Reshaping a minibinder against Ferrovum UPF0125 protein G3I08_09960

The starting design is a 92-residue minibinder that lays two helices across its target, the UPF0125 protein G3I08_09960 from Ferrovum. All structures and outcomes here are model predictions, not experimental results.

Target sequence: MDVTVVYALPEHQFIRKVRVSDTALIADALAASGVLEKYPDIDWAREAIGVWGRVRSLTTPLRPGDRVEIYRPRQVDPKAQRRSRLKSS

Starting design: SEEVRRELFDFKNDLAMFRIFLSVLRSLRSRKGASREKIRKVLKQVLKLRRLAKESMRFFLRAAFGGSEEGREIARRIDAMIEEEFEEVMRQ

In silico complex, binder last:
Amino acid sequence: MDVTVVYALPEHQFIRKVRVSDTALIADALAASGVLEKYPDIDWAREAIGVWGRVRSLTTPLRPGDRVEIYRPRQVDPKAQRRSRLKSS
Amino acid sequence: SEEVRRELFDFKNDLAMFRIFLSVLRSLRSRKGASREKIRKVLKQVLKLRRLAKESMRFFLRAAFGGSEEGREIARRIDAMIEEEFEEVMRQ
Repeated sequence: MDVTVVYALPEHQFIRKVRVSDTALIADALAASGVLEKYPDIDWAREAIGVWGRVRSLTTPLRPGDRVEIYRPRQVDPKAQRRSRLKSS
Repeated sequence: SEEVRRELFDFKNDLAMFRIFLSVLRSLRSRKGASREKIRKVLKQVLKLRRLAKESMRFFLRAAFGGSEEGREIARRIDAMIEEEFEEVMRQ
């Protein structure tokens, strides 16, 4: 099936249509698009990724024609407070 | 429970991102002419994501098992799995 990976950057957009298996997950589309290899300096742990405007897990199955979207990172890492509590307990 | 579901989501997502970047690293290390600088940058991401996946795992297992010995044993097994996946790629 064909899906599209989109990452809106300040000066341009990354847009890549990729061919993936009929059982592909969001993770497979990201890998096939080359976006991770192209932007290795981005803090990918903080990026939110989804389909058609909704954040989804990377293990979410794709449907033909899905638009995989990489959203801007949150200004505050929501996991940072949890990590602080883990250390204190 | 809502907390357990939220923590599971974060762990699954961090683990998936670790595995994707690990596969990118494997591909770069096997490719002729791959940039050493790009390999180093991707490795840096893999190391960060390994740490974050283990951290998310601990949050999830604490939420699900309340710090029990059962939860700690599962954590040790998943930690070993993550390490073996990483070491396999580095042995190339």

The binder's first helix covers a hydrophobic patch around target Leu36, Trp44 and Leu58, while its second follows the target loop from Pro40 to Ala45. Acidic binder residues meet target Lys79, Arg82 and Arg83, and basic ones meet target Glu37, Asp41 and Asp43. Each candidate is made from the best design so far, called the template.

The first candidate changes Lys38 to Asp and Phe59 to Trp. Lys38 touches target Glu37, and Phe59 lies against target Arg82, Arg83 and Leu86. This variant's predicted engagement with the target fades sharply. It cannot be placed reliably, so repulsion from the target glutamate and crowding by tryptophan are only possibilities.

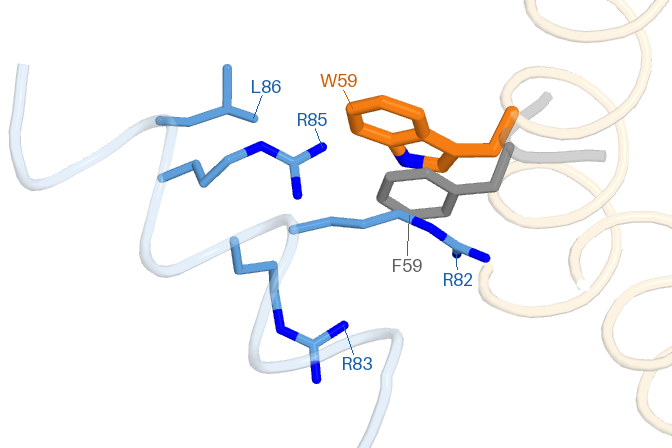
Phe59 to Trp near target Arg82, Arg83 and Leu86, with the old side chain gray, the new one orange and target residues blue. Throughout, dashed lines are the polar contacts of just the one model drawn; the discussion ignores those that don't recur across predictions.

Next come Phe9 to Asn and Gln45 to Lys. Phe9 rests on target Arg56 and Ser57, while Gln45 hydrogen-bonds to the backbone of target Pro40 and Ile42. This binder is expected to bind far less avidly than the template. No dependable pose emerges; losing either the aromatic packing or the amide could be responsible.

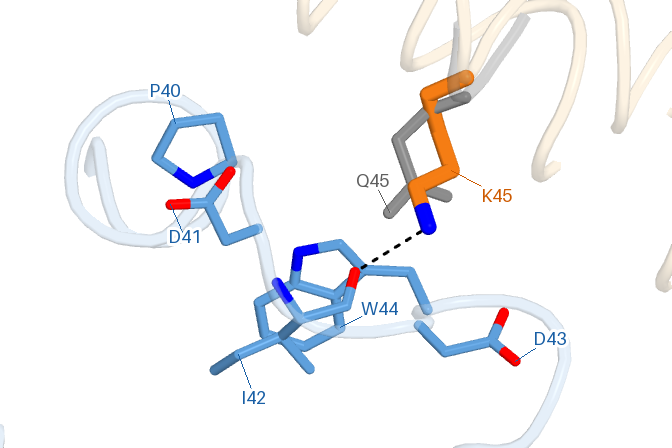
Gln45 to Lys beside the target stretch from Pro40 to Trp44.

Phe21 to Gln is paired with Gln45 to Asn. Phe21 contacts target Leu36 and Trp44, and Gln45 bonds to the target loop's backbone. The predicted effect on binding is strongly favorable, and this becomes the template. Asn45 keeps both backbone bonds, Gln21 still meets target Leu36, and binder Lys12 gains target Thr59. The shorter amide may seat the helices better, though neither change is tested alone.

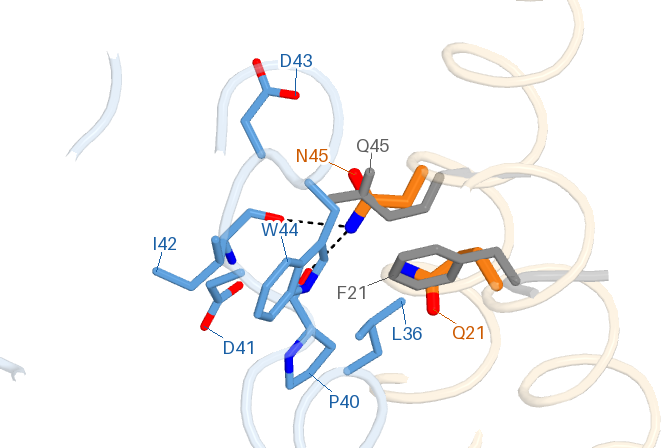
Gln45 to Asn and Phe21 to Gln, with target Leu36, Pro40, Ile42 and Trp44.

Another candidate changes Glu55 to Gln and Arg62 to Trp. Glu55 forms a salt bridge with target Arg83, and Arg62 grazes target Leu86. Predicted engagement remains about steady, and the template stays. Neither new residue holds a lasting contact, suggesting that this salt bridge is dispensable.

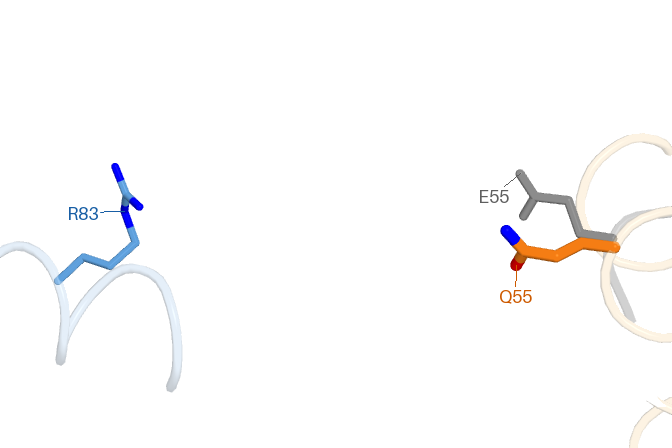
Glu55 to Gln beside target Arg83.

Glu7 to Met comes with Leu28 to Lys. Glu7 pairs with target Arg82 and Arg85, while Leu28 leans on target Glu37. The model expects much less avid binding than the template's. Met7 makes no stable contact, Lys28 only brushes target Glu37, and binder Asp14 loses its bridge to target Lys79. Weakened charge pairing along the target's basic helix is a plausible cause.

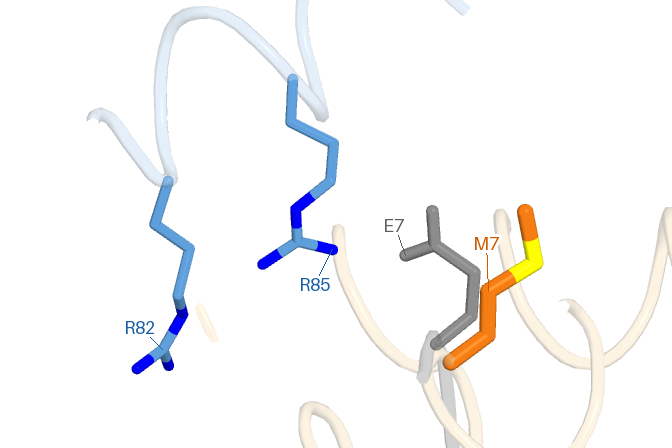
Glu7 to Met beside target Arg82 and Arg85.

The next changes are Lys12 to Ala and Arg62 to Lys. Lys12 lies against target Thr59, and Arg62 skims target Leu86. The computed call on binding is unfavorable. Ala12 scarcely reaches the threonine and Lys62 has no regular partner, so small contacts at the edges may add up.

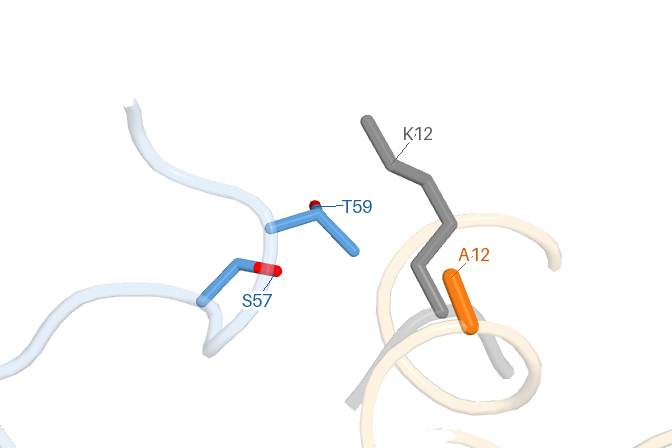
Lys12 to Ala near target Ser57 and Thr59.

Asn13 to Asp is tried with Ile20 to Ala. Asn13 hydrogen-bonds to the backbone of target Leu58, and Ile20 sits among target Ala27, Leu30, Ala31 and Leu36. Modelled engagement is roughly unchanged, so neither is kept. Asp13 retains the backbone bond and adds a bond to target Ser57. Ala20 gives up most packing, but binder Val24 now reaches target Leu36, perhaps compensating.

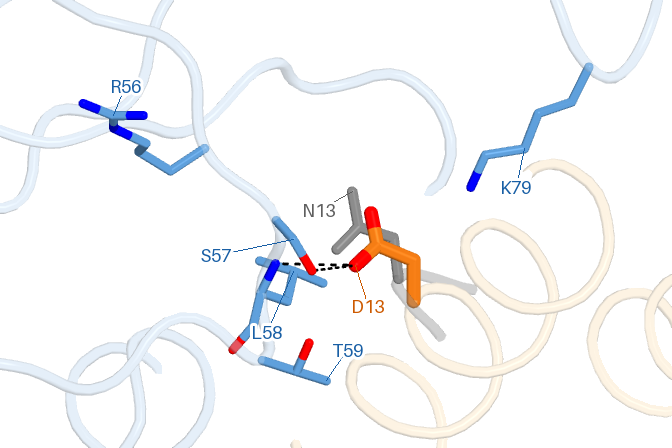
Asn13 to Asp near target Ser57, Leu58 and Lys79.

Phe9 to Ser accompanies Asn45 to Glu. Phe9 covers target Arg56 and Ser57, and Asn45 bonds to the backbone of target Pro40 and Ile42. This binder is predicted to bind far less avidly than the template. Its placement is uncertain. Glutamate cannot donate a hydrogen bond as an amide does and would face an acidic loop, but the loss of Phe9 again confounds the explanation.

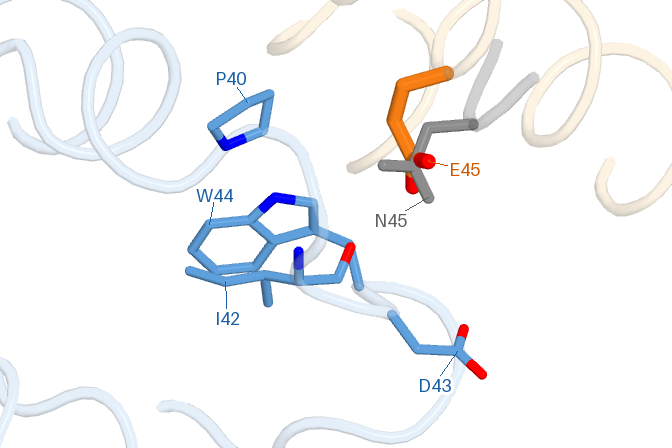
Asn45 to Glu near target Pro40, Ile42 and Asp43.

The following candidate changes Ile20 to Leu and Leu49 to Phe. Ile20 occupies the patch around target Leu30, and Leu49 touches target Ala45. The prediction for binding is favorable, and both changes enter the template. Leu20 keeps most of the old contacts, while Phe49 reaches target Trp44 as well as Ala45. Added aromatic packing may explain the gain, even though Asn45 loses its bond to target Ile42.

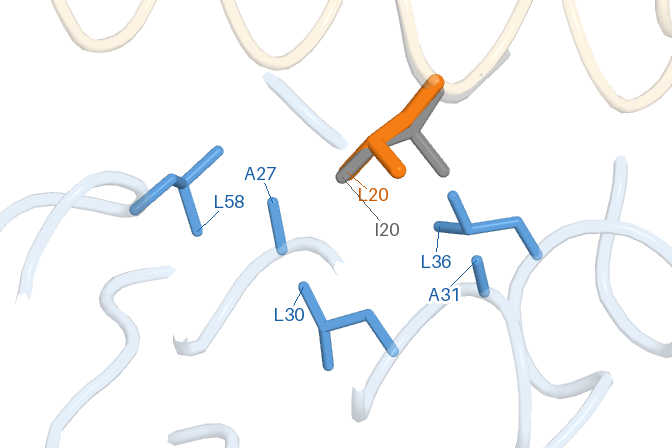
Ile20 to Leu among target Ala27, Leu30, Ala31 and Leu36.

Gln21 to Phe is combined with Arg51 to Lys. Gln21 now only grazes target Leu36 and Trp44, and Arg51 has no consistent partner. Engagement is expected to hold about steady, and the template stands. Phe21 contacts both target residues, but binder Met17 loses target Leu36, possibly an even trade. This hints that Asn45 matters more than Gln21 in their earlier pairing.

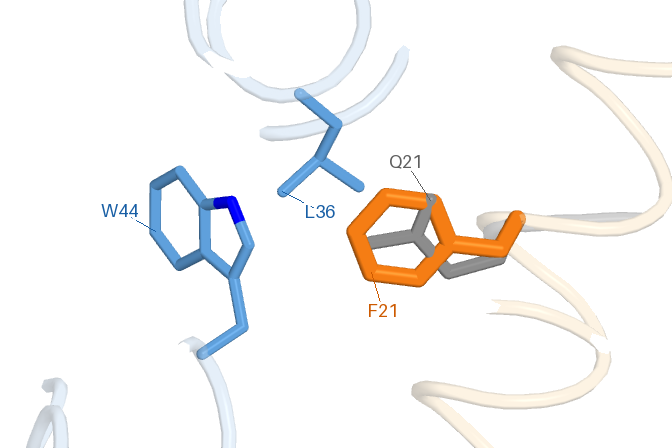
Gln21 to Phe beside target Leu36 and Trp44.

Next are Asn13 to Met and Leu28 to Phe. Asn13 touches target Ser57 and bonds to the backbone of target Leu58, while Leu28 meets target Glu37. Predicted binding is far less avid than the template's. Both replacements touch the same neighbors, but Met13 lacks the hydrogen bond, which nonpolar contact probably cannot replace.

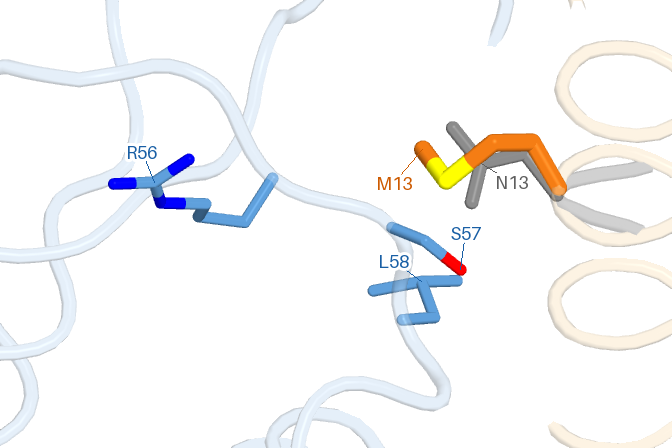
Asn13 to Met near target Arg56, Ser57 and Leu58.

Leu20 to Ala comes with Phe59 to Leu. Leu20 contacts target Ala27, Leu30 and Leu36, and Phe59 rests on target Arg83. The computed call on binding is favorable, making this the template. Leu59 settles against target Arg82 and Leu86. Ala20 makes only glancing contact, yet binder Gln21 and Val24 gain target Leu36 and Ala31, respectively. Together, the smaller side chains may allow a closer fit.

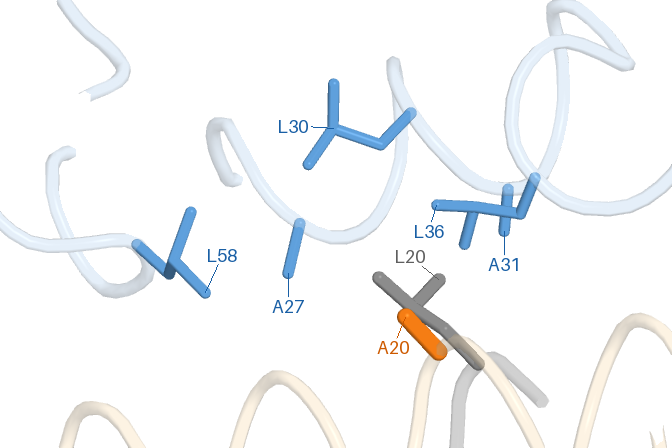
Leu20 to Ala among target Ala27, Leu30, Ala31 and Leu36.

Another candidate changes Asp14 to Tyr and Lys41 to Gln. Asp14 forms salt bridges with target Lys79 and Arg82, while Lys41 touches target Pro40 and pairs with target Asp41. Predicted engagement fades steeply. The model finds no convincing arrangement, plausibly because charge pairs disappear on both flanks of the interface.

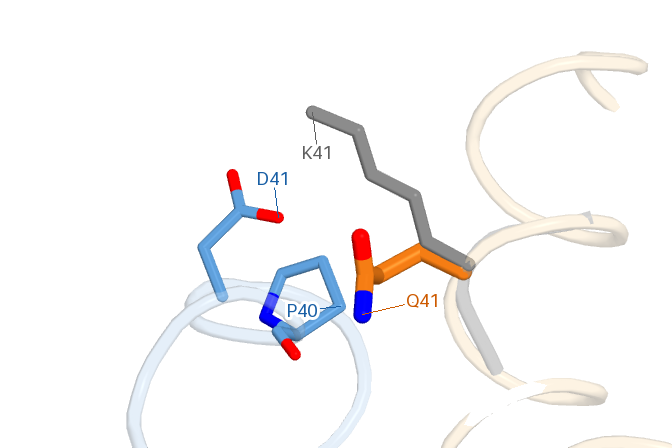
Lys41 to Gln near target Pro40 and Asp41, with the variant laid onto the template's pose.

Ala16 to Leu is joined by Ala20 to Val. Ala16 touches target Leu58, and Ala20 skims target Ala27, Ala31 and Leu36. This binder is expected to bind less avidly than the template. Leu16 adds target Ala27 and Thr59, and Val20 meets its neighbors more fully, but binder Met17 loses target Trp44. The new side chains may shift the helix unhelpfully.

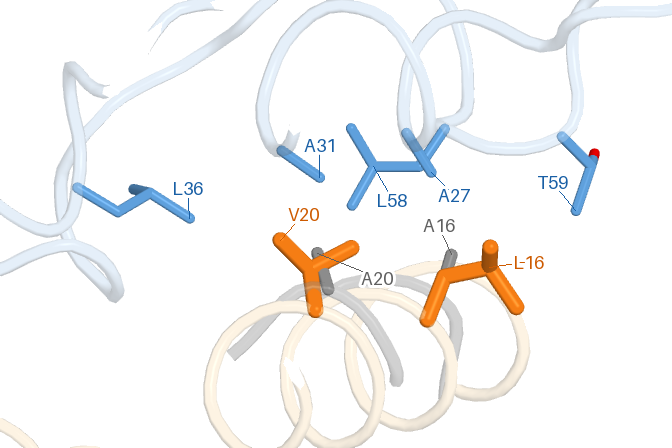
Ala16 to Leu and Ala20 to Val near target Ala27, Ala31, Leu36, Leu58 and Thr59.

Asn13 to Leu is tried with Phe49 to His. Asn13 bonds to the backbone of target Leu58, and Phe49 lies against target Trp44 and Ala45. The predicted effect on binding is strongly unfavorable. There is no trustworthy pose to inspect, but leucine, like methionine, has no hydrogen-bonding side chain, and histidine offers a more polar ring.

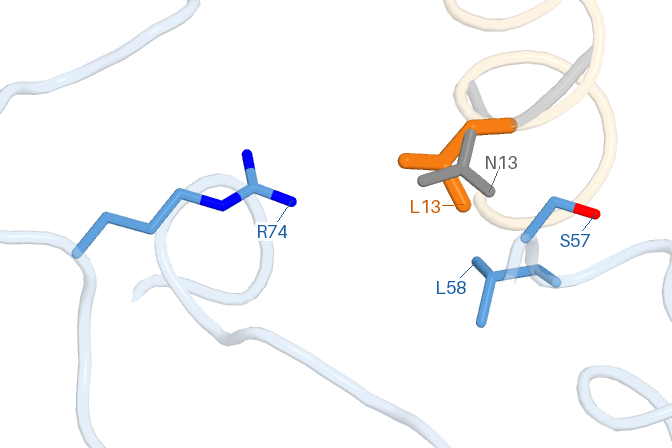
Asn13 to Leu near target Ser57, Leu58 and Arg74, with the variant laid onto the template's pose.

Ala20 to Val is then paired with Glu55 to Val. Ala20 brushes the target's hydrophobic patch, and Glu55 now touches target Leu86. Modelled engagement fades. Val20 contacts target Ala27, Ala31 and Leu36, and Val55 meets target Arg82 and Leu86, yet binder Met17 again loses target Trp44. The repetition points toward Val20, though size alone is a doubtful explanation, since earlier templates accommodate isoleucine and leucine there.

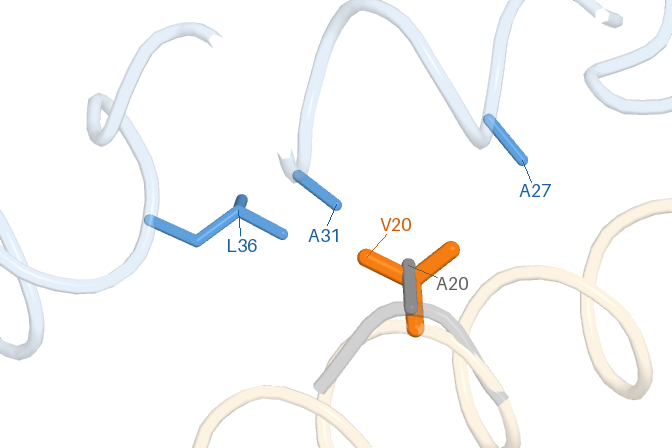
Ala20 to Val beside target Ala27, Ala31 and Leu36.

The best design carries Ile20 to Ala, Phe21 to Gln, Gln45 to Asn, Leu49 to Phe and Phe59 to Leu. Its interface is confidently modelled, and it is predicted to bind far better than the start.

Final design: SEEVRRELFDFKNDLAMFRAQLSVLRSLRSRKGASREKIRKVLKNVLKFRRLAKESMRLFLRAAFGGSEEGREIARRIDAMIEEEFEEVMRQ

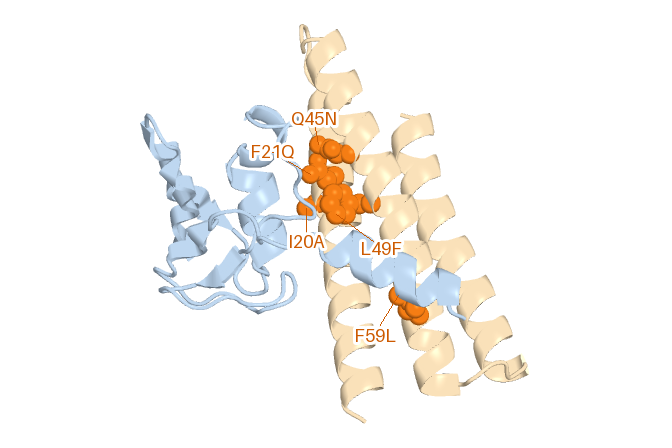
The final complex, with the target pale blue, the binder pale orange and side chains that differ from the start as orange spheres.

The predictions favor a binder with a hydrophobic center and complementary charges on either side. Binder Glu7, Asp10 and Asp14 face the target's basic helix, while binder Arg31, Lys38, Lys41 and Lys48 face its acidic residues. Between them, binder Met17 and Phe49 cover target Trp44. Short polar side chains bond to the target's loop backbones: Asn or Asp at binder position 13, and Asn at 45. Alanines at 16 and 20 suit the design carrying Leu59, position 21 accepts Gln or Phe, and Phe9 and Lys12 appear worth keeping.

Because the changes come in pairs, individual blame remains an inference. Still, the predictions argue against nonpolar residues at binder position 13, charged ones at 45, removing or reversing the charges at 7, 14, 38 and 41, and enlarging 16 or 20 in the final design merely to add contact.